# Mutations in a minibinder against 6,7-dimethyl-8-ribityllumazine synthase 2

Target, 6,7-dimethyl-8-ribityllumazine synthase 2: MNQHSHKDYETVRIAVVRARWHADIVDQCVSAFEAEMADIGGDRFAVDVFDVPGAYEIPLHARTLAETGRYGAVLGTAFVVNGGIYRHEFVASAVIDGMMNVQLSTGVPVLSAVLTPHNYHDSAEHHRFFFEHFTVKGKEAARACVEILAAREKIAA

Starting binder: SEEEFEAVKEKAREELFAAFDAGDDELVERLAEEFDEDHPEYYIVVFYDYNKPGFKTLEVYVYKDN

All complexes were modeled, and the binding outcomes are predictions drawn from them, not measurements.

1. V46Y and Y50M together made a far poorer predicted binder than the starting design, which served as the reference. Binder V46, in the first strand, had lain against target H118, while the loop residue Y50 had covered target A92, I96, V114 and T116. The mutant could not be placed reliably. Crowding at 46 and loss of the ring at 50 were both plausible causes.

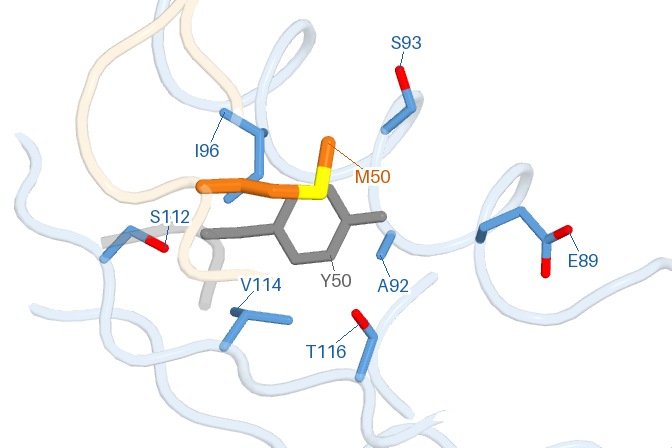
Y50M, with the old side chain in gray, the new one in orange, and target residues including A92, I96, V114 and T116 in blue. The close-ups each come from a single predicted structure, whose polar contacts are dashed; the discussion ignores those that don't recur across predictions.

2. With D49P, predicted affinity fell. The aspartate had touched target L115 and formed a salt bridge with target K137. No dependable complex emerged, but proline lacks both the charge and a backbone NH, and may have distorted a binder strand that paired with the target's backbone.

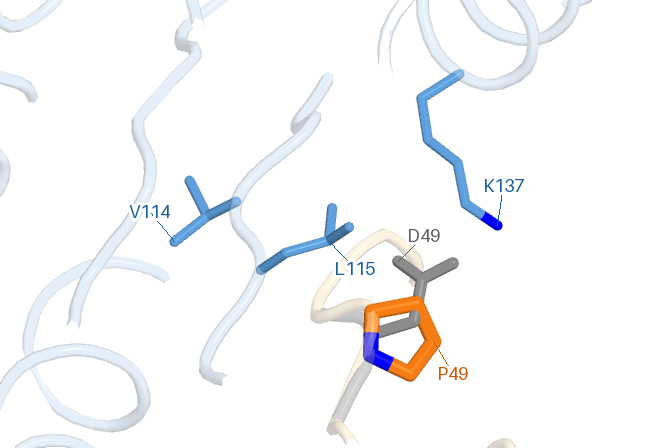
D49P beside target V114, L115 and K137.

3. The mutant carrying F47S and E59W came out far behind in the prediction. Binder F47 had nestled among target L115, P117, F129, F130 and H133, and binder E59, in the second strand, had paired with target K137. The new binding mode was uncertain. Serine would probably leave the largely nonpolar pocket unfilled, and tryptophan could not supply a salt bridge.

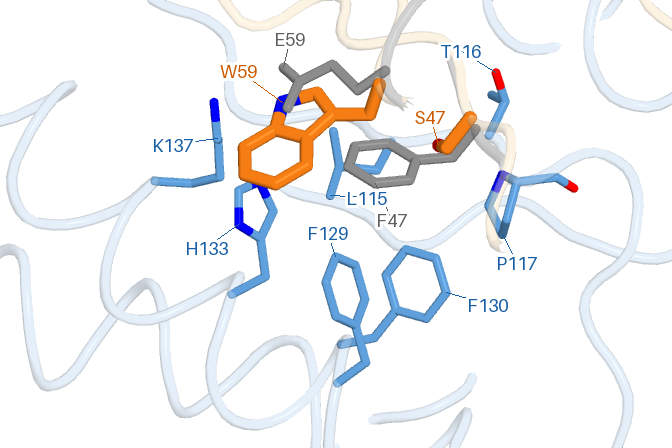
F47S and E59W with target L115, P117, F129, F130, H133 and K137.

4. Y61F, Y63H and N66Q were together expected to hurt. Both tyrosines had leaned from the binder's second strand onto target F129, whereas binder N66 only grazed target E125. Altering the rings seemed the likelier cost, although the mutations were not separated and the modeled placement was unreliable.

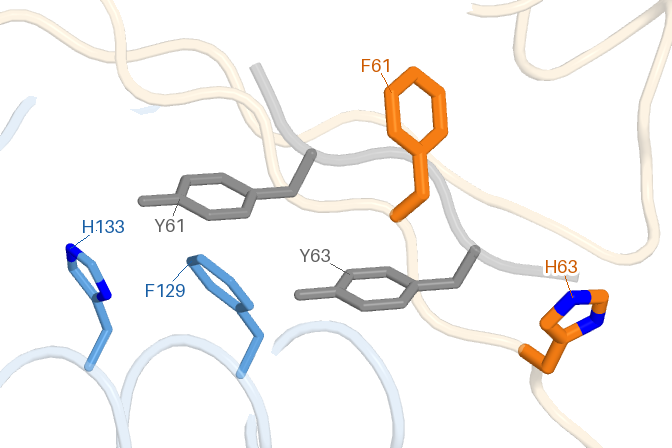
Y61F and Y63H, laid onto the reference's pose, near target F129 and H133.

5. Combining D25Q, D36T and Y50S lowered predicted affinity. In the binder's second helix, D25 had sat near the like charge of target E89, and D36 had hydrogen-bonded to target N119. No trustworthy complex was obtained. Any relief of repulsion at 25 was presumably outweighed by disturbing that bond or removing the broad nonpolar contact of binder Y50.

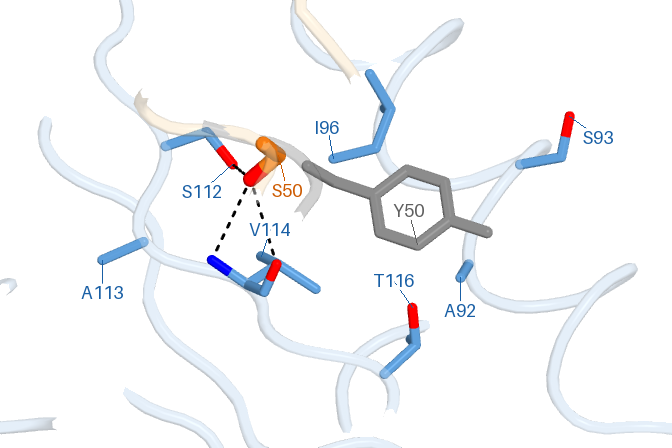
Y50S facing target A92, I96, V114 and T116.

6. V45G with N66E gave a much poorer predicted binder. Binder V45 had rested against target F129 and F130, while position 66 lay at the fringe. The mutant's orientation was unresolved, but glycine offers those rings no side chain and tends to destabilize strands. The added glutamate might also have repelled target E125.

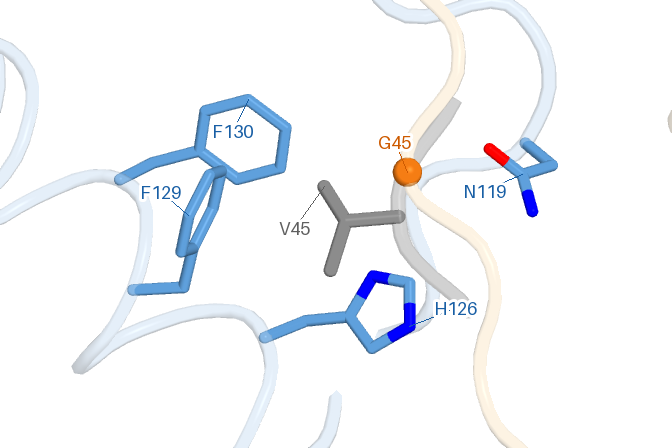
V45G near target H126, F129 and F130.

7. On introducing F47I and Y61N, predicted affinity fell sharply. Both binder rings had contacted target F129, with F47 also reaching the surrounding pocket. Modeling gave no reliable new contacts. Isoleucine may have been greasy enough but poorly shaped, or the small, polar asparagine may have left target F129 uncovered.

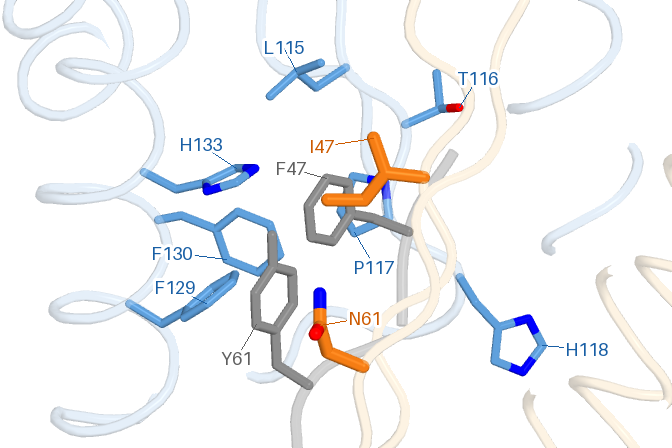
F47I and Y61N with target L115, P117, F129, F130 and H133.

8. E29D left predicted affinity about the same. The shorter acid, on the binder's second helix, kept the salt bridge to target R87 and remained near the like charge of target E89. It also touched and hydrogen-bonded to target H118, without evident net benefit. The starting design remained the reference.

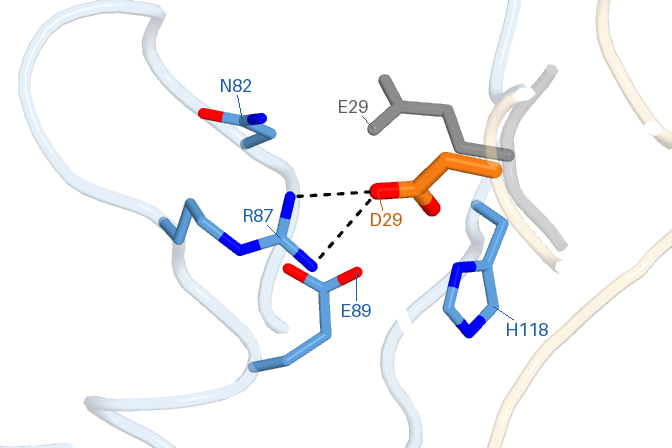
E29D among target N82, R87, E89 and H118.

9. The combination of E26A, I44L and V46K came out behind in the prediction. Binder E26 had only brushed target R87, and binder I44 had bonded to target N119 and H126 through its backbone. Suspicion therefore fell on the long, charged lysine, replacing a compact valine against target H118, though there was no convincing model in which to check it.

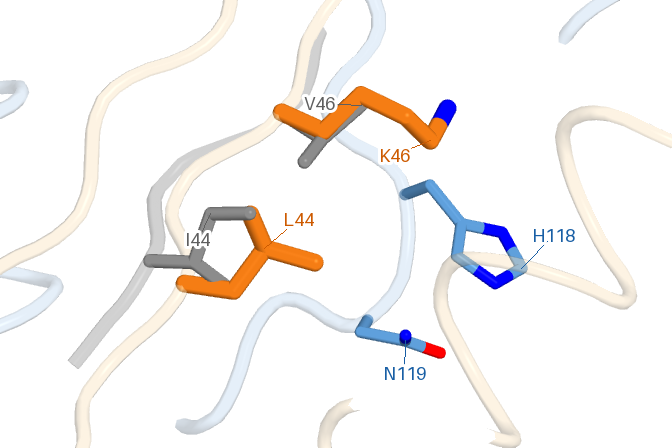
V46K and I44L beside target H118 and N119.

10. With E29D, V46A and Y48T, predicted affinity rose, and this mutant became the reference. Binder A46 and T48 preserved the backbone pairing with target H118 and T116. Threonine replaced the tyrosine's contacts on target E89 and H118 with a hydrogen bond to the latter. Binder D29 bonded to target H88 and H118, though it lacked the salt bridge to target R87 here. Since E29D alone had been neutral, the smaller strand residues probably mattered, perhaps by letting target H118 settle among polar partners.

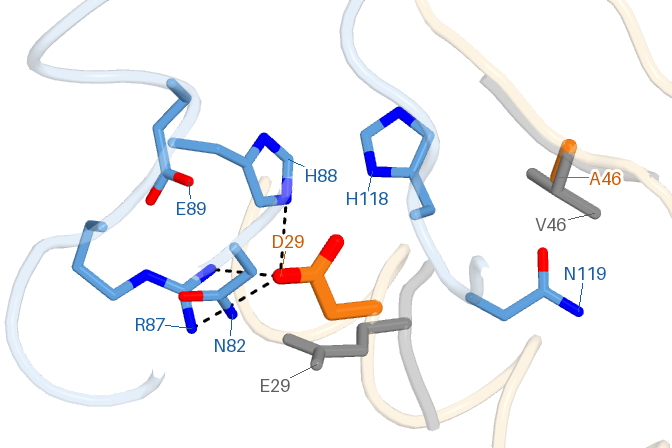
E29D and V46A with target R87, H88, E89, H118 and N119.

11. A32V was expected to hurt. Like alanine, the valine touched target N119, but binder E33 lost its contact with that residue. Binder D29 also lost its hydrogen bond to target H88 and its close fit against target H118. The branched side chain may have wedged the helix away from the target.

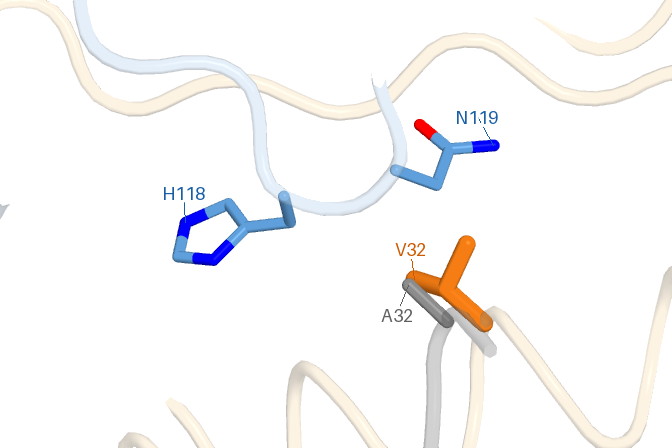
A32V next to target H118 and N119.

12. V45I produced a better predicted binder and was carried forward. Isoleucine retained the contacts with target F129 and F130 and also reached target H126. Its extra carbon apparently filled more of this aromatic surface while keeping the β-branching that suits a strand.

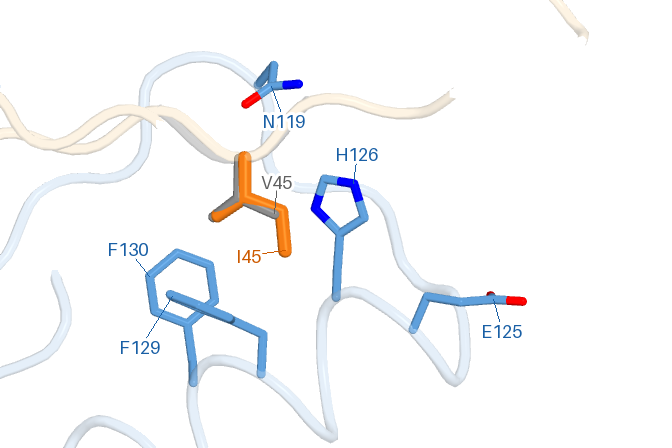
V45I against target H126, F129 and F130.

13. N51S and D65Y came out ahead in the prediction, and both joined the reference. Binder N51 had scarcely reached the target, whereas serine hydrogen-bonded to the backbone of target S112. At 65, tyrosine lay against target E125, replacing an acid that had faced a like charge. Either gain could have offset the loss of binder P53's contact with target M100 and binder E59's salt bridge to target K137.

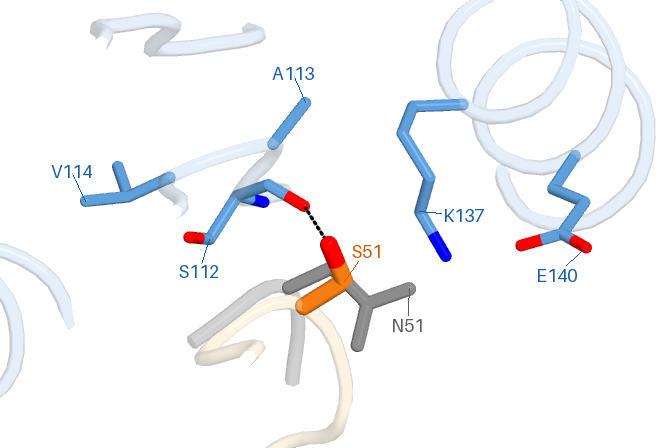
N51S near target S112, A113, V114 and K137.

14. Pairing D29E with I44Y reduced predicted affinity. In the reference, binder D29 now bonded to target N82, H88 and H118 and formed a salt bridge with target R87. Of these bonds, glutamate kept only those to the histidines, and binder A46 no longer fitted against target H118. Binder Y44 kept the backbone bonds, so the longer acid was the more visible suspect, although it was not tested alone here.

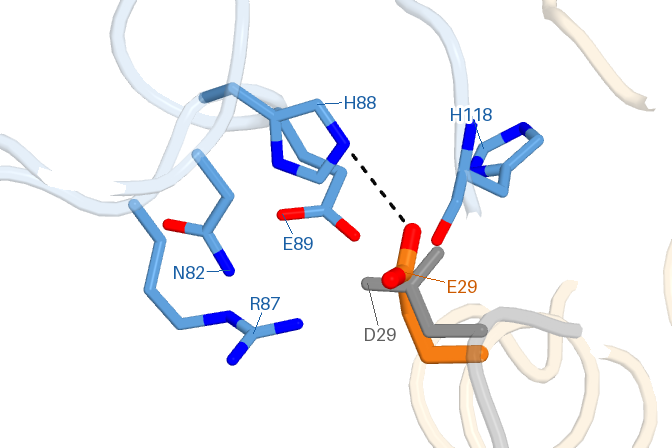
D29E among target N82, R87, H88, E89 and H118.

15. The D29A and S51E mutant was a poorer predicted binder. Alanine still touched target H118 but gave up the aspartate's whole polar network, and glutamate at 51 lost the bond to target S112. New contacts elsewhere, including binder Y50 with target S93 and binder P53 with target I96, apparently did not compensate.

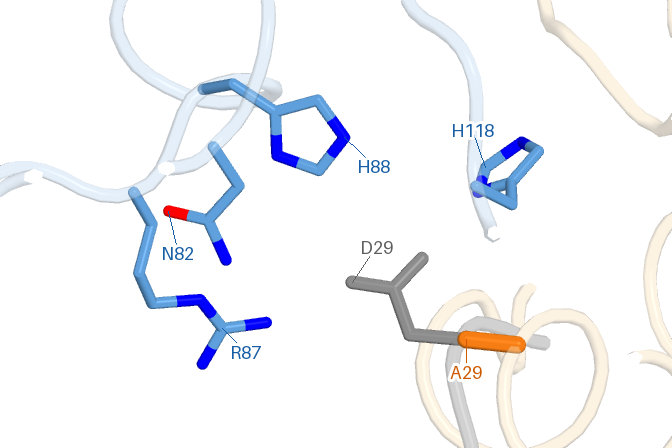
D29A with target N82, R87, H88 and H118.

16. D29T together with I45T caused a large fall in predicted affinity. Binder T29 held on to target H118 but lost the links to target N82, R87 and H88. Binder T45 still met target H126, F129 and F130, yet brought a hydroxyl to a largely nonpolar surface. Burying that group may have added to the cost at 29.

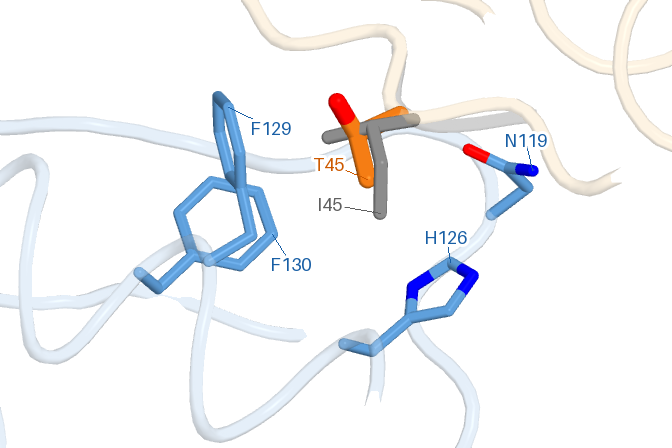
I45T against target H126, F129 and F130.

17. E26R, D36H and D49N put the mutant behind in the prediction. Arginine brought a positive charge close to target R87, and histidine touched target H121 without the aspartate's hydrogen bonds to target N119 and H121. Asparagine stayed against target L115 but lost the salt bridge to target K137, which binder E59 took up. Each mutation removed an acid, and any could have contributed.

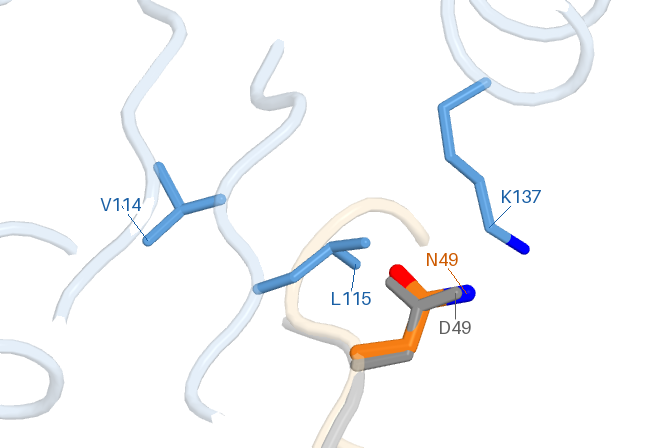
D49N beside target V114, L115 and K137.

18. I44F finished about level in the prediction and was not retained. Phenylalanine made the same backbone hydrogen bonds to target N119 and H126 as isoleucine, suggesting that this binder position acted mainly through its main chain.

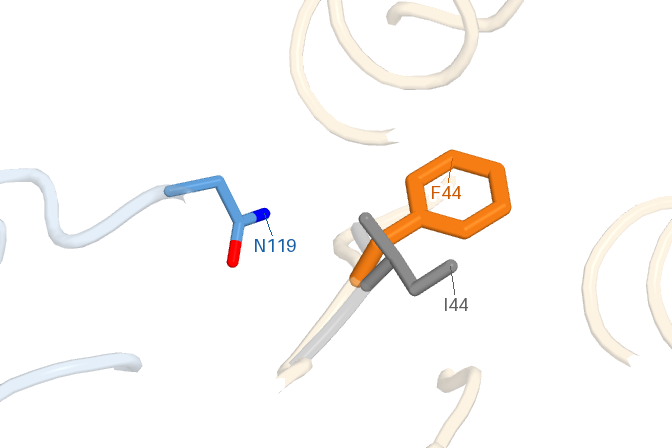
I44F near target N119.

The best design was mutant 13, a far better predicted binder than the start, with a confidently modeled interface. It carried E29D, V45I, V46A, Y48T, N51S and D65Y.

Final binder: SEEEFEAVKEKAREELFAAFDAGDDELVDRLAEEFDEDHPEYYIIAFTDYSKPGFKTLEVYVYKYN

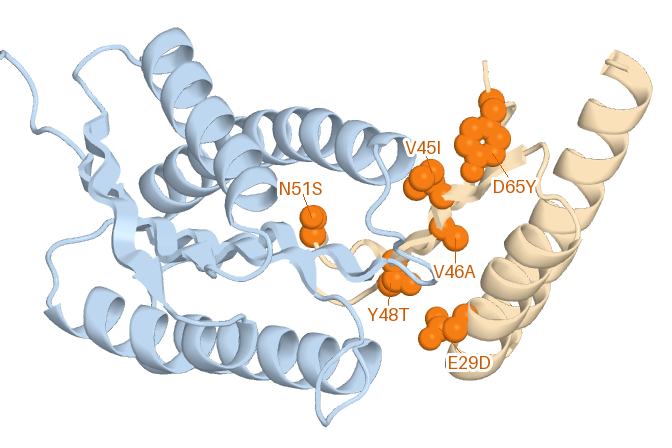
The final complex, with the target in pale blue, the binder in pale orange, and side chains that differ from the start as orange spheres.

The predictions favored a binder whose residues 44 to 50 ran along the target, pairing backbones with target V114, T116 and H118. Nonpolar side chains appeared to anchor this segment: isoleucine at 45 and phenylalanine at 47 against target F129 and F130, and tyrosine at 50 over target A92 and I96. Binder Y61 and Y63 added cover for target F129. Among these positions, only 45 was tested alone.

Around target H118 and N119, the predictions preferred compact binder residues: alanine at 32 and 46, threonine at 48 and, in that setting, aspartate at 29. They also favored keeping binder D36 for hydrogen bonding and D49 opposite target K137, with serine at 51 and tyrosine at 65 jointly improving the edges. Changes to avoid, often judged from combined mutations, were added bulk at binder 32 or 46, glycine or proline in the pairing strand, polar replacements for the nonpolar anchors, and positive charge beside target R87.